Antibody variants against a DUF6455 domain-containing protein

The surface we are looking at is made of two short helical stretches and the loop between them. It mixes small and aromatic side chains with arginines and an aspartate. It belongs to a DUF6455 domain-containing protein from Rhodobacterales, and our binder is an antibody Fv. The structures here are predicted, and every change in binding is a computational model's judgment of them rather than a measurement.

The target, which may be one domain of the protein: MPALSPDTLTIDAFEERMRLRRRMFAQCGVSVAALHAAQDLDAAARRSVETCVSCDADGSCAAWLGAGQRGETPPRFCPNRDLIASLRADGRADMPVS

The starting design: VH: QVQLQESGPGLVKPSETLSLTCTVSGFSISSNDWHWVRQAPGKGLEWLGVIYKSGVAMYNTPFTSRLTISVDTSKNQFSLKLSSVTAADTAVYYCAREDENYFDHWGQGTLVTVSS VL: EIVLTQSPDFQSVTPKEKVTITCRASQSIDAILHWYQQKPDQSPKLLIKHASNLHSGIPSRFSGSGSGTDFTLTINSLEAEDAATYYCQQSFMGELTFGQGTKLEIK

Co-folded model of the target and the binder:
């Protein structure tokens, strides 16, 4: 079993947060392929997991996901909002702006 | 102490591009997300868009075809360009810093008038 | 799209009275709602964050409450310098919106 902070989450709570994370990405229109194509996939994926493990907004996350939105801009309370927005921009083949 | 200051021309002709810069002092621009908000005379606040720490921008839907927000980290500045302006774009323009998901610091605001 | 509807649009008030301003969201936004004060010819100033958390340096006569769709800003004993326009703003959705504003004037 992967190690968690013993003072923070149970295995069940960790798994629930990972379900919320996957749903947040999917509801914001980020495909599994786009997640794999991130420039630093291993580091980005690891940061997104760590961010959701320590997130204080999991209740707001669940409420937002429960609305059933698709293709939405990431909510401002989500700590992965920058990563999601970046992956969406790359998936649209847009040129970087300076 | 964080300070934000908008700068740019106060008068812009219709159909031209409105261009503004927000200079940030006392804080690194790369540490936060930054926003543009405007207020037409006698009207309420209207959110225009955000530039993320990463340099990616997201815009309020009515502006997606006309608005560009960009950042210059070497100058600690971020900028707004709004193309094809009309009289409806006359407003006071504010830059703002986001903390968590609220705006804890605002610039002084600069009036831009769109007029022949 | 989340529409925030404030009430009233404006109100003339007497110093030392209690003032209540409401903000209603078109759908639930949990508690992800903030209040700003804007005095004439000035920038907005953050008062209340996350519905009920008083921002640092804001007088304790200001308070906020609500969750879901209905939110309230209260000024318990109005002072002359509280004459201003007040805005609610949501950050629950990725596209941010403000209420239309509530203007308070001193009688």
């Amino acid at each position: 079993m992967p190690a968690l902070s013993p003072d923070t989450l149970t295995i069940d709570a960790f798994e629930e947060r990972m379900r919320l994370r996957r749903r947040m990405f999917a509801q914001c229109g980020v495909s599994v392929a786009a997640l794999h194509a991130a420039q630093d996939l291993d580091a980005a994926a690891r940061r997104s997991v760590e961010t959701c493990v320590s997130c204080d907004a999991d209740g707001s996350c669940a409420a937002w996901l429960g609305a059933g939105q698709r293709g939405e801009t990431p909510p401002r309370f989500c700590p992965n909002r920058d990563l999601i927005a970046s992956l969406r921009a790359d998936g649209r083949a847009d040129m970087p702006v300076s | 102490q964080v300070q934000l200051q908008e700068s740019g021309p106060g008068l812009v002709k219709p159909s031209e591009t409105l261009s503004l810069t927000c200079t940030v002092s006392g804080f690194s621009i790369s540490s936060n997300d930054w926003h543009w908000v405007r207020q037409a005379p006698g009207k309420g606040l209207e959110w225009l868009g955000v530039i993320y720490k990463s340099g990616v921008a997201m815009y309020n839907t009515p502006f997606t075809s006309r608005l560009t927000i960009s950042v210059d980290t070497s100058k600690n500045q971020f900028s707004l360009k709004l193309s094809s302006v009309t009289a409806a774009d006359t407003a006071v323009y504010y830059c703002a810093r986001e903390d968590e998901n609220y705006f804890d610091h605002w610039g002084q605001g600069t009036l831009v008038t769109v007029s022949s | 799209e989340i529409v925030l509807t404030q009430s009233p649009d404006f109100q003339s008030v007497t110093p030392k009275e209690k003032v209540t301003i409401t903000c209603r969201a078109s759908q639930s936004i949990d508690a992800i709602l903030h209040w700003y004060q804007q005095k004439p010819d000035q920038s907005p100033k953050l008062l209340i964050k996350h519905a009920s958390n008083l921002h640092s340096g804001i007088p304790s006569r200001f308070s906020g409450s609500g969750s879901g769709t209905d939110f309230t800003l209260t000024i318990n004993s109005l002072e002359a310098e509280d004459a201003a326009t007040y805005y609610c703003q949501q950050s629950f959705m990725g596209e941010l919106t403000f209420g239309q504003g509530t203007k308070l004037e001193i009688k």

Binder residues carry H: for the heavy chain or L: for the light, and residues without a prefix are the target's. Numbering runs sequentially along each chain and follows no antibody scheme. At the outset, H:Asp33 and H:Glu98 form salt bridges with the target's Arg76 and Arg81, CDR-H2 lies against the helix bearing Asp82, and the light chain covers the area around Ser60 and Phe77. Each variant is made from the best design so far, the working design, and compared with it.

1. H:Asp33Glu/L:Ile32Val is far less likely to bind, by the model. H:Asp33, in CDR-H1, pairs with Arg76 and Arg81, while L:Ile32, in CDR-L1, only grazes Ser60. The variant cannot be placed reliably on the target, so we have no new contacts to read. Glutamate keeps the charge, but its extra carbon may carry that charge out of position. Since the mutations come together, we cannot blame either alone, and the starting design stays.

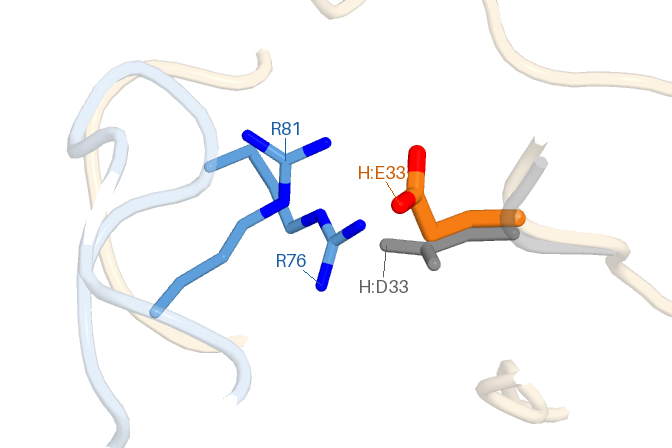
H:Asp33Glu is overlaid on the earlier pose near Arg76 and Arg81, with the old side chain gray, the new one orange and target residues blue. Dashes in these pictures mark polar contacts in a single prediction; the text goes by what most predictions agree on, which may be fewer bonds.

2. With L:Gly94Leu, the model finds binding much less likely. This CDR-L3 glycine skims the target loop from Thr73 to Arg76, and with leucine no dependable complex emerges. Glycine has no side chain and allows backbone shapes that other residues resist, so leucine probably either crowds the target or distorts its own loop. We keep the glycine.

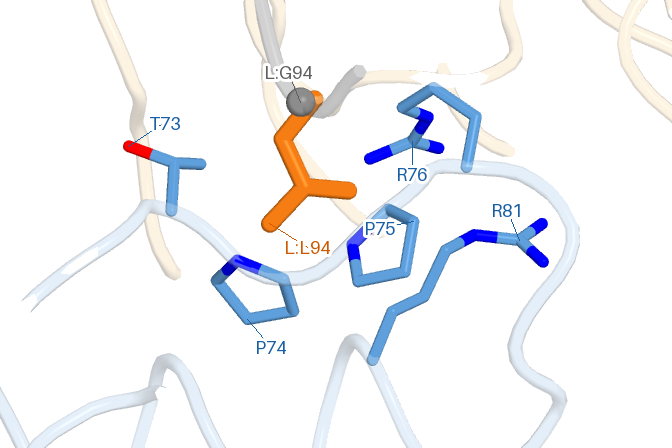
L:Gly94Leu is overlaid on the earlier pose beside the target's Thr73, Pro74, Pro75 and Arg76.

3. H:Glu100Leu makes binding far less likely in the model. The glutamate, in CDR-H3, has only marginal contact with Arg76 and Arg81, yet the leucine variant has no trustworthy placement. Direct contacts do not explain so large a loss. Charges act over a distance, however, and this acid may help make the antibody's surface hospitable to the arginines. The mutation is dropped.

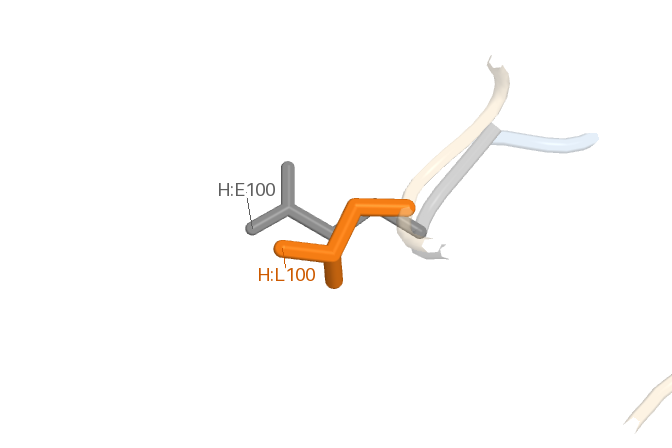
H:Glu100Leu is overlaid on the earlier pose, with no target residue near enough to draw.

4. L:Ala31Lys is more likely to bind, according to the model. Neither alanine nor lysine holds a steady contact with the target from this CDR-L1 position. What changes is next door, where L:Ile32 now rests against Phe77. The benefit may therefore be indirect, perhaps a small shift in how the loop sits. This variant becomes the working design.

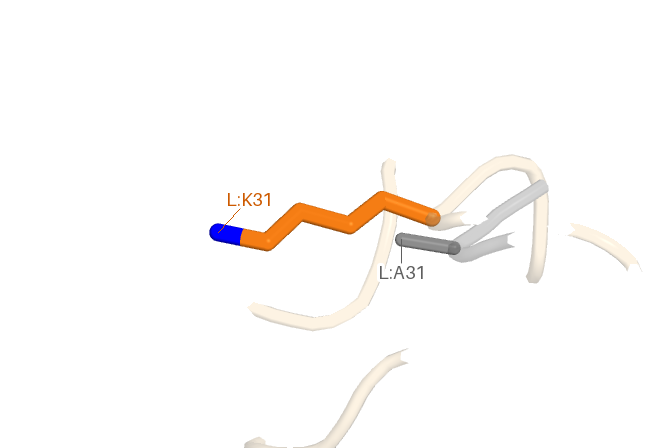
L:Ala31Lys is shown close up, with no target residue within drawing range.

5. For H:Tyr52Arg/L:Gly94Thr, the modelled likelihood of binding falls steeply. H:Tyr52, in CDR-H2, hydrogen-bonds to Arg76 and lies against Arg81, Asp82 and Ala85, while L:Gly94 still skims the target loop. The variant's contacts are too uncertain to describe. Arginine would bring positive charge close to the target's arginines, and threonine would put a branched side chain where there was none. Either could be responsible, and we take neither forward.

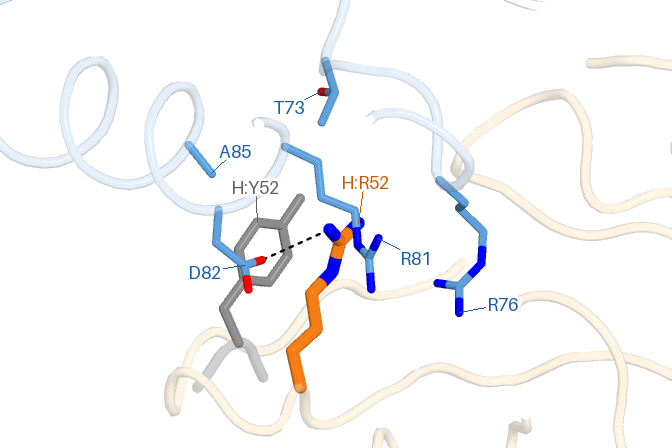
H:Tyr52Arg appears among the target's Thr73, Arg76, Arg81, Asp82 and Ala85.

6. L:Phe92Asn leaves the antibody much less likely to bind, by the model. In CDR-L3, the phenylalanine nestles against Ala63, Trp64 and Phe77, a hydrophobic patch well suited to an aromatic ring. Asparagine is smaller and polar, and it yields no convincing arrangement with the target. The likely reason is that it cannot cover this patch, so the ring stays.

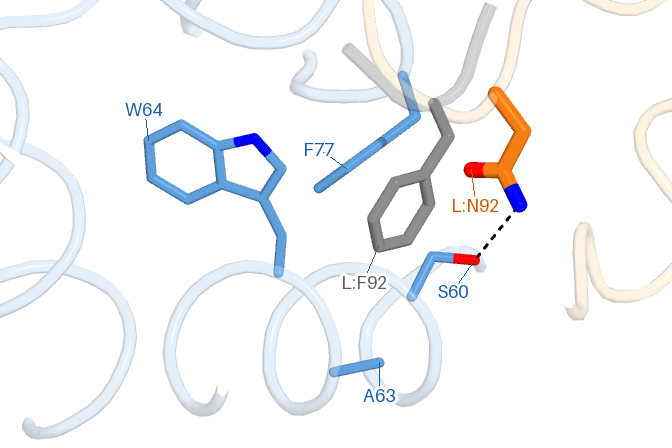
L:Phe92Asn is shown with the target's Ser60, Ala63, Trp64 and Phe77.

7. The model rates H:Tyr52Asp far less likely to bind. You might expect an acid to do well near Arg76 and Arg81, but the tyrosine also lies against Asp82 and Ala85. No reliable complex is predicted, so we can only infer that aspartate gives up that packing and meets a like charge in Asp82. The working design is unchanged.

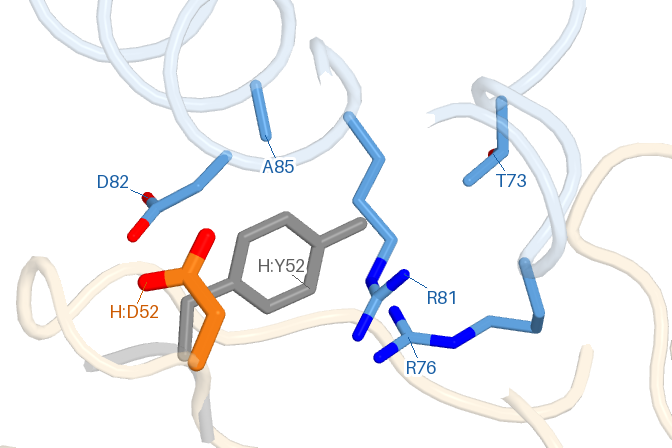
H:Tyr52Asp is overlaid on the earlier pose among the target's Arg76, Arg81, Asp82 and Ala85.

8. With L:Ser91Asn, predicted binding becomes much less likely. This CDR-L3 serine sits directly against Arg76, and the model cannot settle on a placement for the asparagine variant. Both side chains are polar and neutral, which points to size: there may be little spare room beside the arginine. We retain the serine.

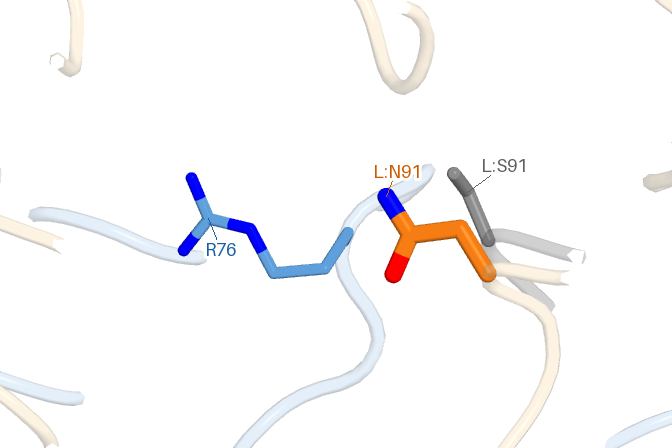
L:Ser91Asn is shown next to the target's Arg76.

9. H:Tyr52Ile/L:Leu96Ile comes out of the model more likely to bind. H:Ile52 packs against Asp82, giving up the tyrosine's hydrogen bond to Arg76 and its contact with Arg81 and Ala85. L:Ile96, in CDR-L3, leans on Arg76 as the leucine does. Around them, H:Met58 gains contact with Ala85, L:Asp30 hydrogen-bonds to the backbone of Ser60, and L:Phe92 reaches Ser60. Meanwhile H:Ser54 loses its hydrogen bonding to Asp82, and H:Val56 leaves Ser86. The antibody seems to settle into a different fit, though this variant alone cannot tell us which mutation matters. Both enter the working design.

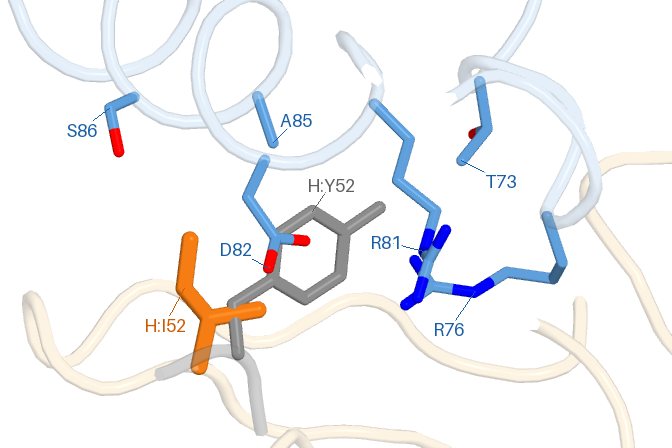
H:Tyr52Ile appears with the target's Arg76, Arg81, Asp82, Ala85 and Ser86.

10. H:Glu98Asp/L:Gly94Val is, by the model, far less likely to bind. H:Glu98 reaches from CDR-H3 to form salt bridges with Arg76 and Arg81, and a shorter acid may fall short of them. Valine, for its part, adds bulk where L:Gly94 runs along the target loop. Without a credible structure for the variant, both explanations remain guesses, and we cannot separate them. The pair is set aside.

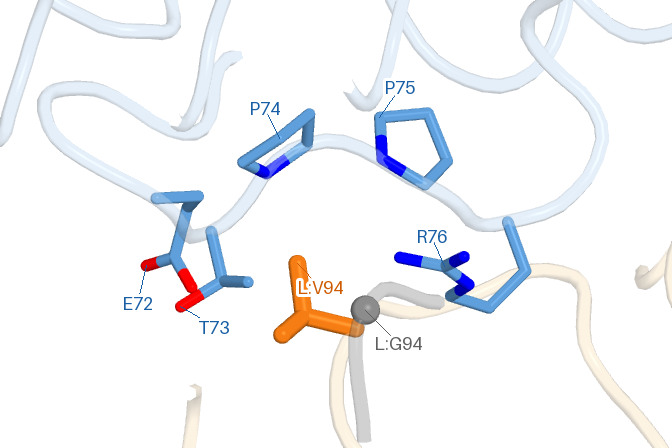
L:Gly94Val is overlaid on the earlier pose along the target stretch from Glu72 to Arg76.

11. L:Met93Ser makes binding more likely in the model. The methionine in CDR-L3 packs against Gln69, whereas serine lets go of it and only brushes Trp64, Pro75 and Arg76. These contacts do not readily explain the gain. Perhaps a small side chain lets the loop sit more comfortably than a long, flexible one. We carry the serine forward.

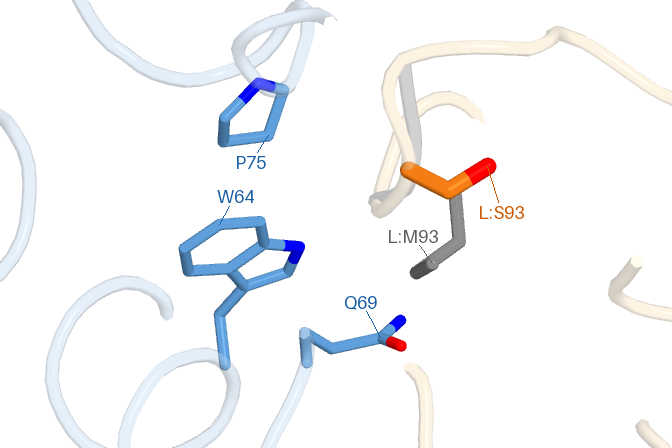
L:Met93Ser is shown with the target's Trp64, Gln69 and Pro75.

12. The model judges H:Met58Tyr less likely to bind. Tyrosine preserves this CDR-H2 position's packing against Thr73 and Ala85 and adds a hydrogen bond to Arg76. Elsewhere, H:Lys53 gains a salt bridge with Asp82, but H:Asp33 loses its bridge to Arg81. A plausible reading is that the lost pairing is worth more than the additions. Methionine remains in the working design.

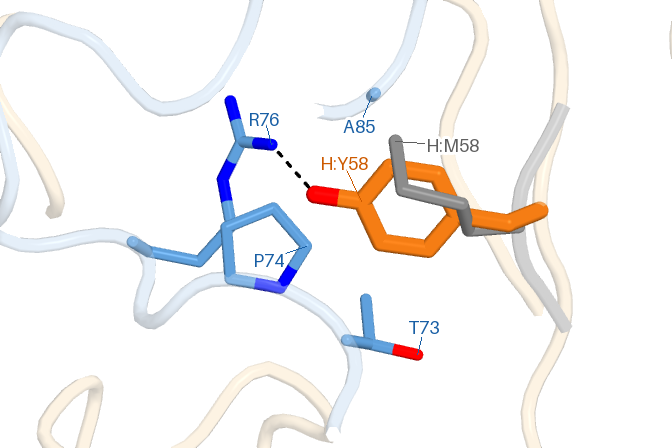
H:Met58Tyr appears beside the target's Thr73, Pro74, Arg76 and Ala85.

13. L:Ile96Leu is about as likely to bind as the working design, by the model. It restores the original residue, and either isomer rests against Arg76. This suggests that the gain in variant 9 comes mainly from H:Tyr52Ile, although the comparison now includes L:Ser93. The working design keeps L:Ile96.

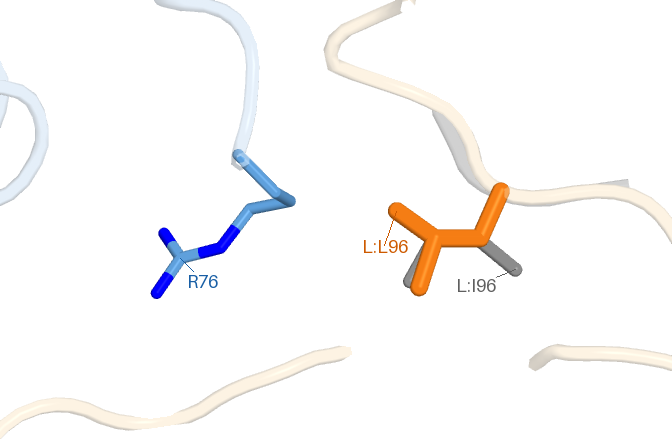
L:Ile96Leu is shown against the target's Arg76.

14. With L:Ser91Gln/L:Gly94Glu, the model makes binding far less likely. In the working design, L:Ser91 lightly touches Arg76 and Phe77, and L:Gly94 skims Thr73 through Arg76. The variant has no well-defined position on the target. Both mutations enlarge small residues, so crowding would fit the earlier results at these sites, even with an acid placed near Arg76. We cannot apportion the loss, and neither is kept.

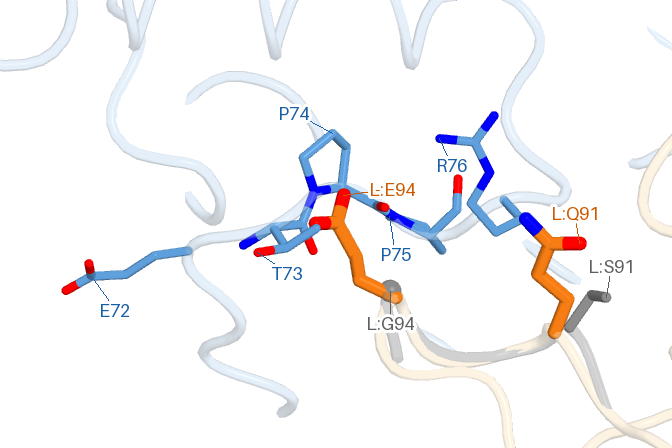
L:Ser91Gln/L:Gly94Glu is overlaid on the earlier pose beside target residues Glu72 through Arg76.

15. H:Ser54Tyr leaves the modelled likelihood of binding essentially unchanged. The CDR-H2 serine hydrogen-bonds to Ser86, while tyrosine makes only glancing contact with it. Apparently that bond contributes little, and there is room here for a large ring. The working design retains serine.

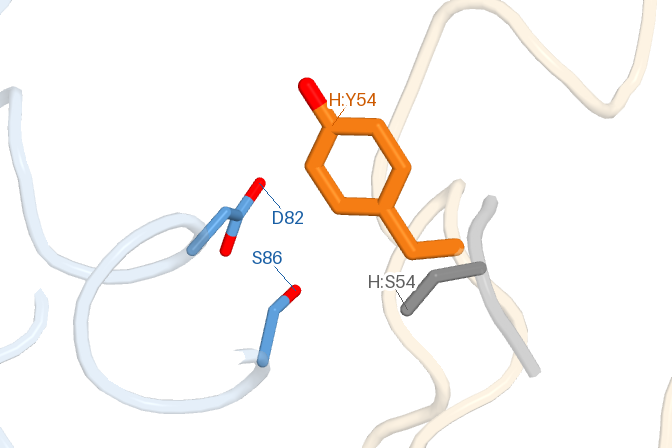
H:Ser54Tyr is shown near the target's Asp82 and Ser86.

The best design overall is variant 11, which carries H:Tyr52Ile/L:Ala31Lys/L:Met93Ser/L:Leu96Ile. By the model, it is far more likely to bind than the start, although its interface is predicted with only moderate confidence.

Its sequence: VH: QVQLQESGPGLVKPSETLSLTCTVSGFSISSNDWHWVRQAPGKGLEWLGVIIKSGVAMYNTPFTSRLTISVDTSKNQFSLKLSSVTAADTAVYYCAREDENYFDHWGQGTLVTVSS VL: EIVLTQSPDFQSVTPKEKVTITCRASQSIDKILHWYQQKPDQSPKLLIKHASNLHSGIPSRFSGSGSGTDFTLTINSLEAEDAATYYCQQSFSGEITFGQGTKLEIK

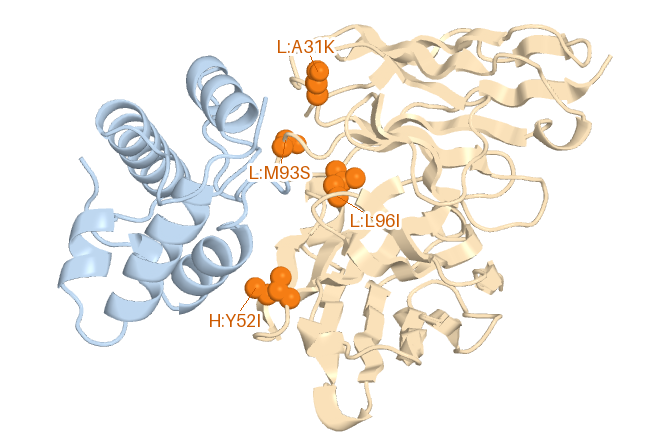
The whole final complex is shown with the target pale blue, the binder pale orange and the side chains that differ from the start as orange spheres.

So what does this target want? The predictions favor acids around Arg76 and Arg81, with H:Asp33 and H:Glu98 making the salt bridges and H:Glu100 nearby, where it has a backbone hydrogen bond with Arg81. They favor an aromatic ring at L:Phe92 over Ala63, Trp64 and Phe77, flanked by L:Ile32 against Phe77 and L:Asp30 hydrogen-bonding to Ser60. Along the helix bearing Asp82 and Ala85, the favored design packs with the hydrophobic side chains of H:Ile52, H:Val56 and H:Met58. CDR-L3 does best with small residues at L:Ser91, L:Ser93 and L:Gly94, and lysine is preferred to alanine at L:31 despite having no steady contact. There is latitude at L:96, for leucine or isoleucine, and at H:54, for serine or tyrosine.

The predictions argue against charge at H:52, added bulk at L:91 or L:94, a small polar residue at L:92 and a hydrophobic one at H:100. They also suggest caution about changing the length of the salt-bridging acids, or accepting new contacts at the cost of their hold on the target's arginines.